# Fitting a minibinder to a sporulation protein

How can a small helical protein grip a surface where oily side chains lie beside polar groups? Burying the oily ones is favorable, but any polar group covered along the way needs a partner to replace water. A 94-residue minibinder faces this problem on the stage 0 sporulation protein A homolog from Enterocloster bolteae.

Target sequence, possibly one domain of the protein: METRILIVSKDSYLRNQLYQILYTASYDCYLASTRLAASVICKMFTPDVIMIDIILPFRDIAELLKMVPADCSCNVIAIKPNLFPQPLIDYDIKYNLSQPLDYSSTMNLFSTLPNQP

Starting binder: QLSEKKEEKLVEFLAGLMIFLIENPLALKSKSVRKTLKKFAKKHGFPADAAISYVEKYYEAQKKGEKEIDYKEIYKAAKKMIKKADKKLKKLLQ

This is the structural model for those sequences.
């Protein structure tokens, strides 16, 4: 059974870049450009990892975080823009990945996640 | 008033589902995904078959030329589908 990843971003280049990196690593990825589609994926398929582009409105991020199981079965990763001066503490997201993305740093982060096969 | 809020939630979910299927075009090829959709639609009573048909027409339009996702168009279609399903249910209950 493959690890299921949900990628949430309005940026199609970012979504496709992450998709290619994670597909190469044999992850099962779903893409969402909106909170609406991301919410559907969360309700129907229960992803193992959710990657959220934090340029999304805070309200949308908060709504998605409410859908994360309390039992820590799903890891949430913040995708930070290149020049993001603010700390992530206000988002209550433990893991993060800074742009520009590359295969090595992405896989390093994934190796540190709890409850991964 | 409660019926309107329930209708809005159903429209929002159906629109989200249609956007999901358009953004993940290989999803409908998965038997697991199709089974999950059918089970979820039966549990919540929404028109999954109409949504799938709409998405399949959307795929055909994209094949003929580049078409970006029109979120307003999809939301309006979802609203029509929910209203049509609700109208049919009301008729059956009479």
């Amino acid at each position: 059974m493959e690890t299921r990843i949900l990628i949430v971003s309005k940026d199609s280049y970012l979504r496709n870049q992450l998709y290619q990196i994670l597909y190469t690593a044999s992850y099962d990825c779903y893409l969402a450009s909106t909170r609406l589609a991301a919410s559907v994926i969360c309700k129907m398929f229960t992803p193992d990892v959710i990657m959220i582009d934090i340029i999304l409105p805070f309200r949308d991020i908060a709504e998605l975080l409410k859908m994360v199981p309390a039992d820590c079965s799903c890891n949430v990763i913040a995708i930070k823009p290149n020049l993001f001066p603010q700390p992530l503490i206000d988002y209550d997201i433990k893991y993060n990945l800074s742009q520009p993305l590359d295969y090595s740093s992405t896989m390093n982060l994934f190796s540190t996640l709890p409850n991964q096969p | 008033q409660l019926s309107e809020k329930k209708e809005e939630k159903l429209v929002e979910f159906l629109a989200g589902l249609m956007i999901f299927l358009i953004e993940n075009p290989l999803a409908l090829k998965s038997k697991s995904v199709r089974k999950t959709l059918k089970k979820f639609a039966k549990k919540h009573g929404f028109p999954a078959d109409a949504a799938i048909s709409y998405v399949e027409k959307y795929y055909e339009a994209q094949k003929k030329g580049e078409k970006e996702i029109d979120y307003k168009e999809i939301y309006k279609a979802a609203k029509k589908m929910i209203k049509k399903a609700d109208k049919k249910l009301k008729k059956l209950l009479q």

Every structure and outcome here is computed, and none has been checked by experiment. Each candidate carries several substitutions in the binder and is compared with the template, the best design so far.

## Candidate 1

Q: How does I19Q+V33G+T36S+Y71K fare against the template?

A: Its predicted binding is far worse, with no reliable placement on the target. In the template, binder Ile19 meets target Ala37, binder Val33 and Thr36 cover target Phe45, and binder Tyr71 hydrogen-bonds to target Ser33. Smaller or more polar replacements probably strip away too much nonpolar contact.

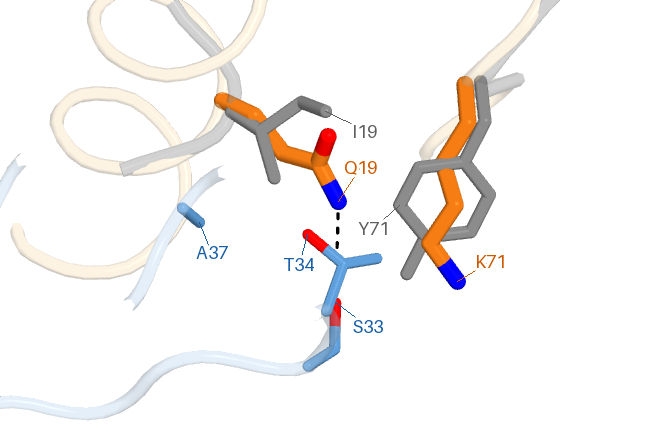
I19Q and Y71K near target Ser33, Thr34 and Ala37, with old side chains gray, new ones orange and target residues blue. These views use one predicted model apiece and draw its polar contacts as dashes; some don't hold up in repeat predictions, and the text doesn't count them.

## Candidate 2

Q: If I introduce E23D+N24D+V33L+F40Y, does predicted binding go down?

A: Yes, it drops sharply. Binder Asp23 and Asp24 keep their predecessors' hydrogen bonds, but Asp24 no longer rests against target Tyr30 and Leu31. Binder Leu33 still meets target Phe45, while binder Phe20 loses it and binder Tyr40 loses target Lys43. Thinner packing and adjacent negative charges may both contribute.

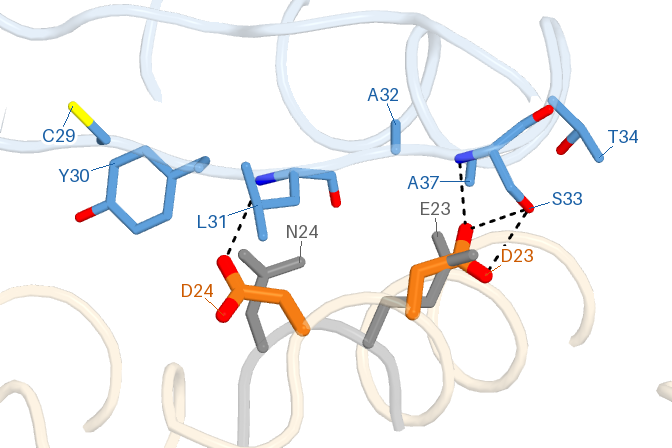
E23D and N24D beside target Tyr30, Leu31, Ala32 and Ser33.

## Candidate 3

Q: Is the binder predicted to bind better with L17I+I69F?

A: Yes, better, and this becomes the template. In the binder's first helix, Ile17 keeps target Val40 and adds Met44, so its branched shape may suit that oily patch. Binder loop residue Phe69 only grazes target Ser33, while binder Tyr71 trades target Ser33 and Thr34 for Leu36. Either substitution could be responsible.

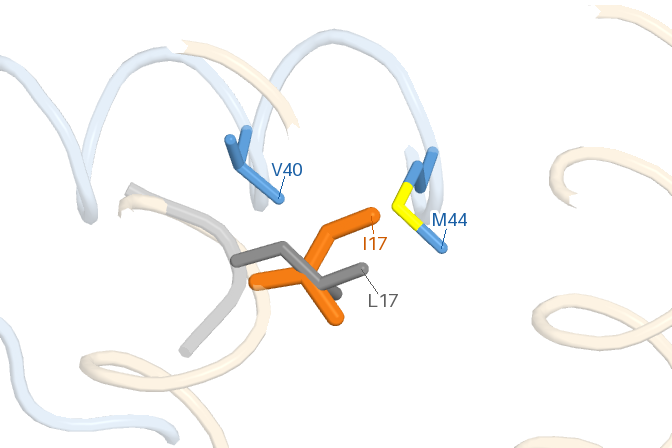
L17I beside target Val40 and Met44.

## Candidate 4

Q: Characterise the predicted binding outcome of F13M+G16W.

A: Severely impaired binding. Binder Gly16 leaves room near target Leu36, Ala37 and Val40, and tryptophan presses against them all. However, binder Met13 and Leu37 lack the earlier contacts with target Met44, and binder Ile19 loses target Ala37. The bulky ring may wedge the helices apart.

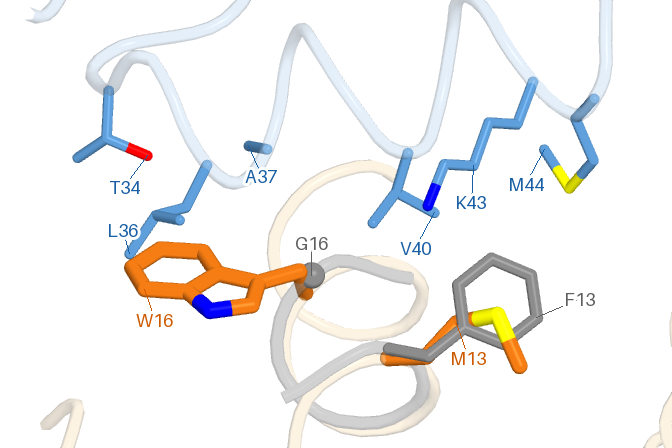
G16W and F13M near target Leu36, Ala37, Val40 and Met44.

## Candidate 5

Q: How does F13Y+E23L+N24H+L37I compare with the template?

A: It is predicted to fare much worse, and its position on the target is uncertain. Binder Glu23 hydrogen-bonds to target Ser33, which a leucine side chain cannot do. That is a plausible cause, although the change also disturbs binder Asn24, bonded to the target Leu31 backbone, and binder Phe13 and Leu37, against target Met44.

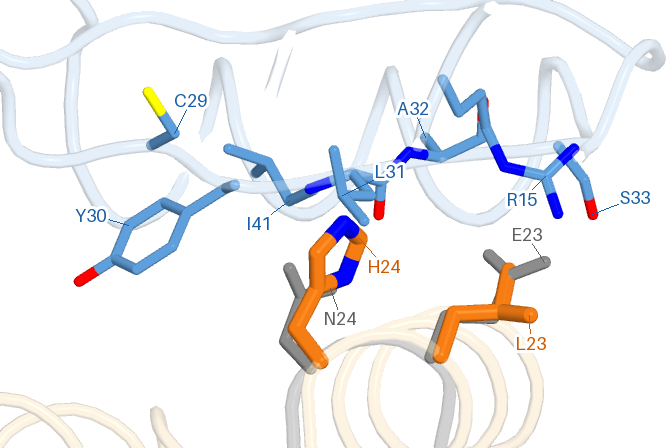
N24H and E23L, overlaid on the template's pose, near target Leu31, Ala32 and Ser33.

## Candidate 6

Q: Does G16A+I17A lower predicted binding?

A: Yes, greatly, and no dependable complex emerges. Binder Ala16 adds a methyl group close to the target helix, while binder Ala17 removes most of the side chain that reaches target Val40 and Met44. Crowding at one position, a cavity at the next, or both could explain it.

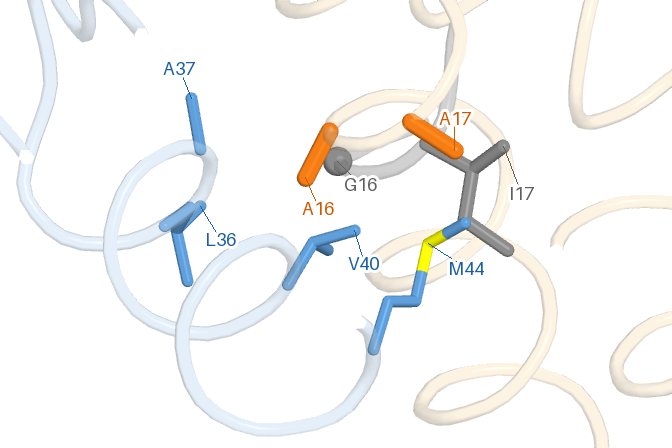
G16A and I17A facing target Leu36, Ala37, Val40 and Met44.

## Candidate 7

Q: Is binding expected to be better with E23D+V33K?

A: Yes, better, and both substitutions enter the template. Valine at binder position 33, in the second helix, meets only target Phe45. Lysine lies along target Phe45 and Tyr30 and forms a salt bridge with target Asp28, using both its hydrocarbon stem and its charged tip. Binder Asp23 keeps the bonds to target Ser33 and adds contact with Leu31. Meanwhile, binder Phe20 takes up target Met44 as binder Phe13 and Ile17 release it. E23D also appears in candidate 2, so it does not guarantee a gain.

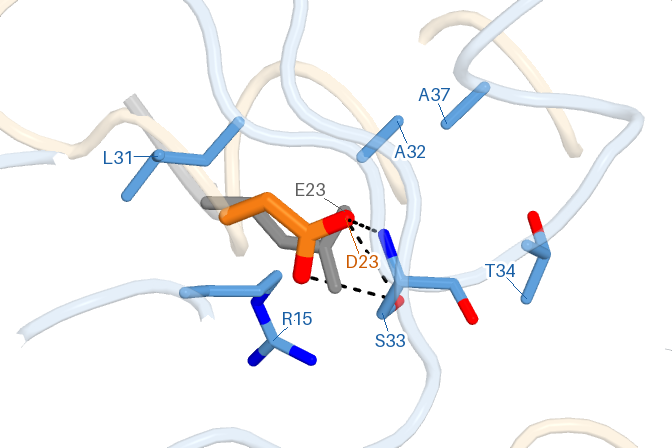
E23D near target Leu31, Ala32 and Ser33.

## Candidate 8

Q: What is the predicted outcome of E12D+K33E+L37E+F40Y?

A: Greatly impaired binding, without a trustworthy pose. Binder Glu33 would face the like charge of target Asp28, and binder Glu37 would put a carboxylate against oily target Met44. Both look costly, though the changes to binder Glu12, beside target Leu36, and binder Phe40 may matter too.

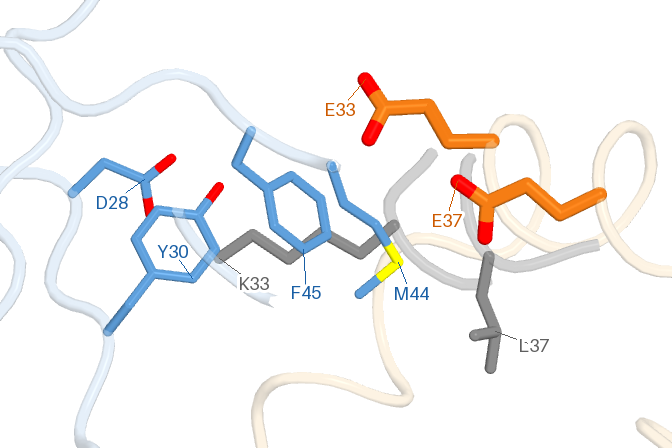
K33E and L37E, overlaid on the template's pose, near target Asp28, Tyr30, Met44 and Phe45.

## Candidate 9

Q: How does F20W+N24L fare?

A: Far worse, by prediction. Binder Phe20 sits against target Ile41, Met44 and Phe45, whereas the larger tryptophan gains Tyr30 but loses Phe45. In the binder's loop, Leu24 still touches target Leu31 but lacks asparagine's hydrogen bond to its backbone. Extra hydrophobic bulk apparently cannot replace fit and polar pairing.

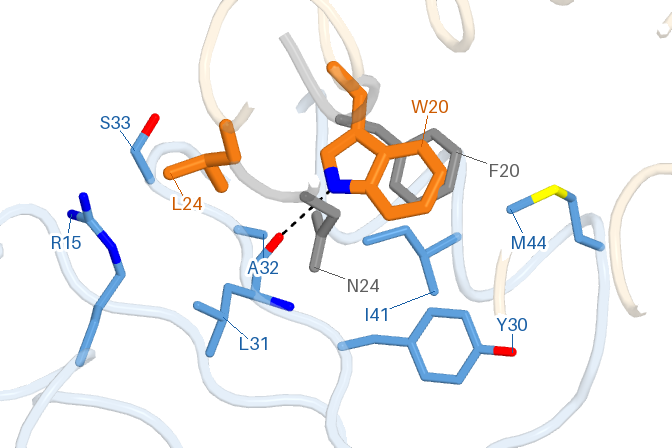
F20W and N24L near target Tyr30, Leu31, Ile41 and Met44.

## Candidate 10

Q: If I introduce F13E+I17Q+K33S+F40K, does predicted binding fall?

A: Yes, steeply, and the binder cannot be placed with confidence. Binder Ser33 is too short to bridge to target Asp28. The other substitutions put polar or charged groups where binder Phe13, Ile17 and Phe40 cover the target helix from Val40 to Met44, probably eroding the hydrophobic interface.

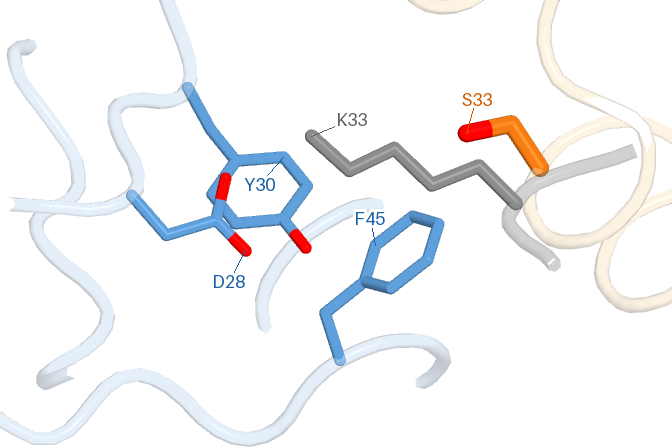
K33S, overlaid on the template's pose, near target Asp28, Tyr30 and Phe45.

## Candidate 11

Q: Does F20I+L26I give better modelled binding?

A: No, much worse, with no convincing arrangement of the pair. Binder Leu26, in a loop, only brushes target Tyr19, so suspicion falls on binder position 20. Isoleucine is oily, but may lack the reach and flat face that let phenylalanine span target Ile41, Met44 and Phe45.

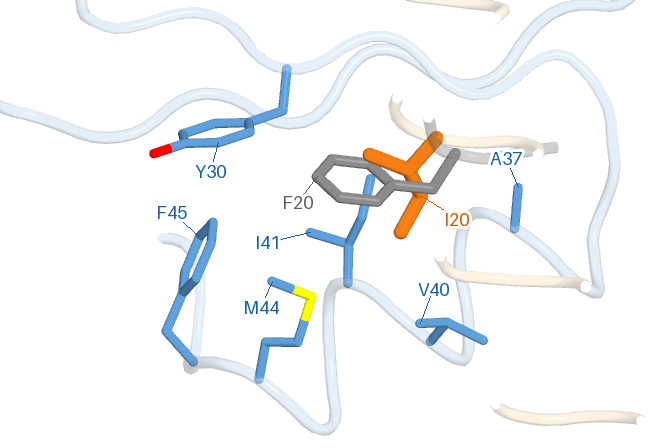
F20I near target Ile41, Met44 and Phe45.

## Candidate 12

Q: Characterise the computed binding outcome of T36I+F69S.

A: Impaired binding. Binder Ile36 keeps target Phe45 but loses threonine's contact with Met44, despite being more hydrophobic. Binder Ser69 makes no lasting contact, and binder Tyr71 returns from target Leu36 to Ser33 and Thr34. Regaining its hydrogen bond there does not rescue the candidate.

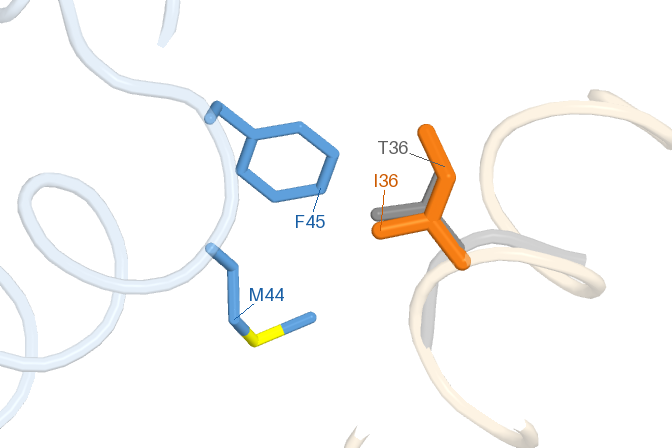
T36I beside target Met44 and Phe45.

## Candidate 13

Q: How does S3T+I19T+T36K+K38R fare against the template?

A: It is predicted to fare far worse. Binder positions 3 and 38 make no sustained target contact before or after. Binder Thr19 keeps target Ala37 but loses Thr34, and binder Lys36 keeps target Phe45 but loses Met44. Reduced coverage at these spots is the likelier explanation.

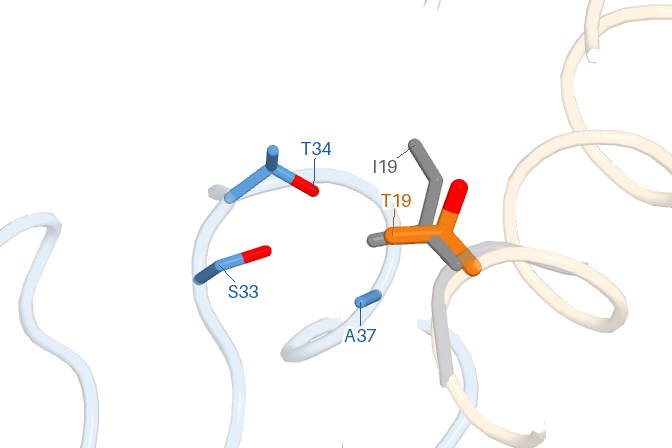
I19T near target Ser33, Thr34 and Ala37.

## Candidate 14

Q: Does predicted binding go down with F13Y+F40I?

A: Yes, a long way. Binder Phe13 and Phe40 both lean on target Lys43, but Tyr13 shifts to target Val40 and Ile40 retains only target Met44. Binder Phe20 also loses Met44, though binder Ile17 regains it. Leaving the stem of target Lys43 uncovered may be part of the cost.

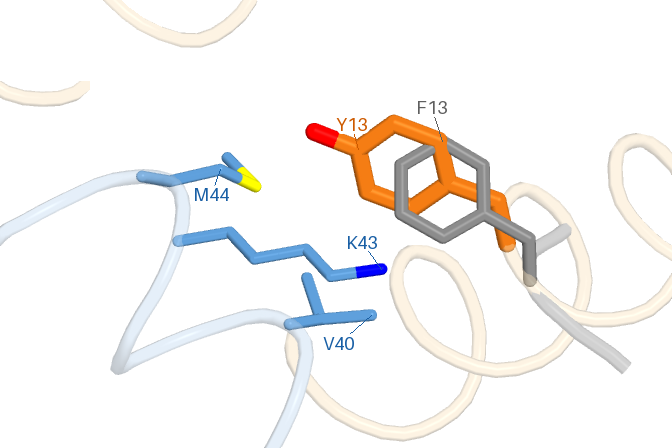
F13Y near target Val40, Lys43 and Met44.

## Candidate 15

Q: Is the binder expected to bind better with F20V+N24W+T36F+L37Y?

A: No, far worse, and its docking is unresolved. Binder Val20 removes the central ring, and binder Trp24 replaces the amide bonded to target Leu31. Binder Phe36 and Tyr37 add bulk where smaller residues meet target Met44. Together they probably leave a hollow with crowded edges.

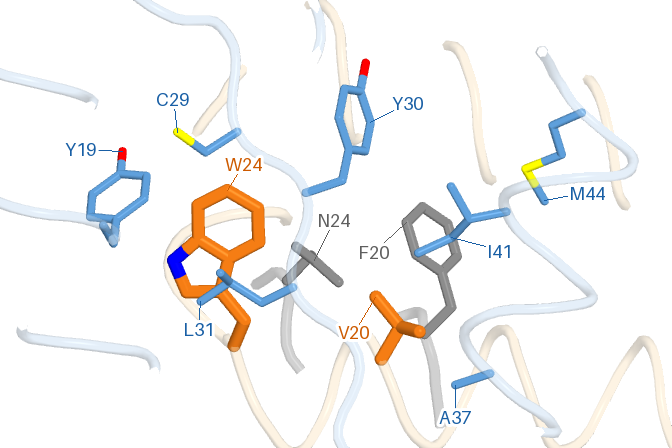
F20V and N24W near target Tyr30, Leu31, Ile41 and Met44.

## Candidate 16

Q: What binding outcome is predicted for I17L+D23Y+N24L+T36V?

A: Badly impaired binding, with no credible pose. Binder Leu17 restores the starting residue, and binder Val36 resembles threonine in shape. The more drastic changes remove binder Asp23 and Asn24, which hydrogen-bond to target Ser33 and Leu31. Burying those target groups without partners would plausibly be expensive.

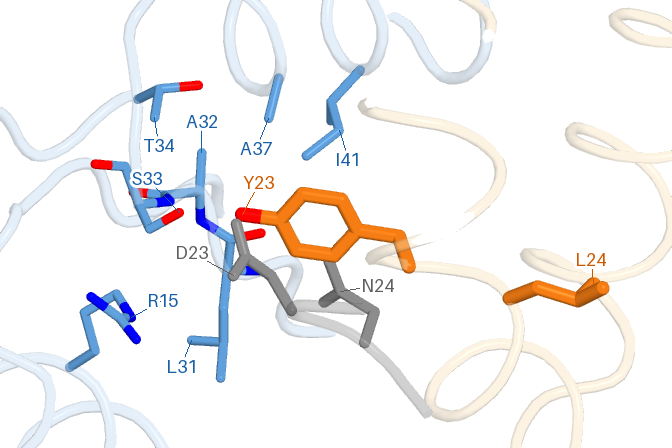
D23Y and N24L, overlaid on the template's pose, near target Leu31, Ala32 and Ser33.

## Candidate 17

Q: How does F13K+D23E compare with the template?

A: It is predicted to fare about equally, so the template stays. Binder Glu23 preserves the hydrogen bonds to target Ser33, though it loses contact with Leu31 and Ala32. Binder Lys13 replaces a ring with a positive charge near target Lys43. Water may screen that repulsion, or the two substitutions may offset each other.

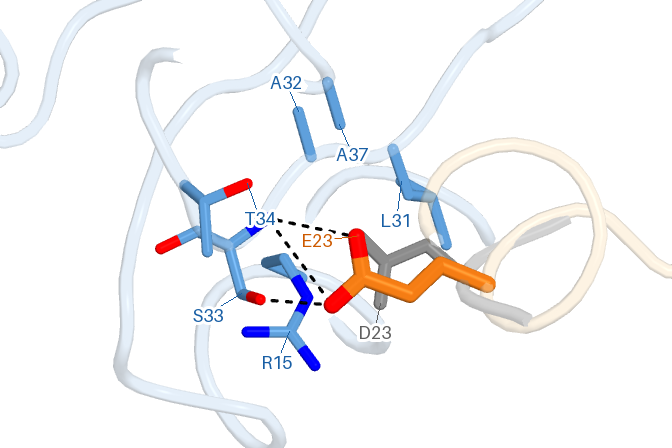
D23E near target Leu31, Ala32 and Ser33.

## Candidate 18

Q: If I introduce F13K+L37V+V55A+Y71A, does predicted binding go down?

A: No, it goes up, and these substitutions are kept. Binder Lys13 again lies near target Lys43, the smaller binder Val37 still meets target Met44, and binder position 55 stays clear of the target. Binder Ala71 gives up target Leu36 and just skims Thr34, which binder Phe69 now contacts. These contacts do not clearly explain the gain.

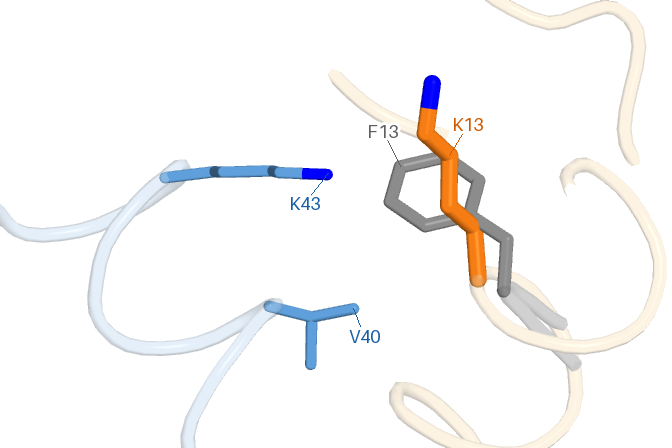
F13K near target Val40 and Lys43.

## What this target wants

Candidate 18 is the best design overall. It carries F13K+L17I+E23D+V33K+L37V+V55A+I69F+Y71A, has a confidently modelled interface, and is predicted to bind far better than the start.

Final binder: QLSEKKEEKLVEKLAGIMIFLIDNPLALKSKSKRKTVKKFAKKHGFPADAAISYAEKYYEAQKKGEKEFDAKEIYKAAKKMIKKADKKLKKLLQ

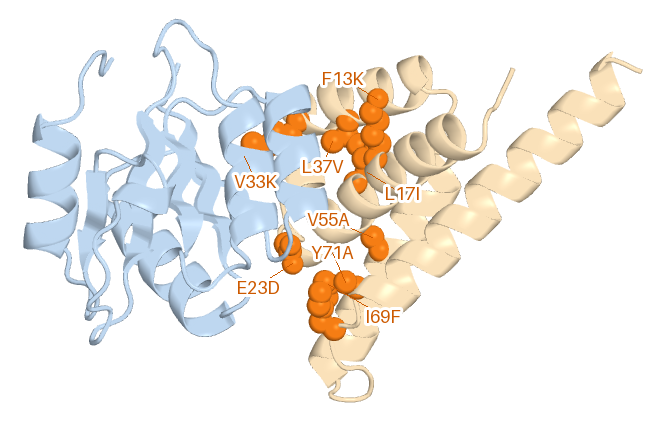
The final complex, with the target pale blue, the binder pale orange and side chains that differ from the start as orange spheres.

No substitution is tested alone, so preferences at single positions are inferences. The predictions favor close-fitting cover for the target helix bearing Val40, Ile41, Met44 and Phe45. Binder Phe20 is central, supported by Ile17, Ile19, Thr36, Phe40 and leucine or valine at position 37, with glycine leaving room at position 16.

Beside that patch, they favor matched polar groups: aspartate or glutamate at binder position 23 for target Ser33, binder Asn24 for the target Leu31 backbone, and binder Lys33 reaching past target Tyr30 to Asp28. Binder positions 13 and 71 need not be aromatic.

The predictions argue against resizing binder Phe20, enlarging binder Gly16, making the hydrogen-bonding pair hydrophobic, or placing charge against target Met44 and negative charge near target Asp28.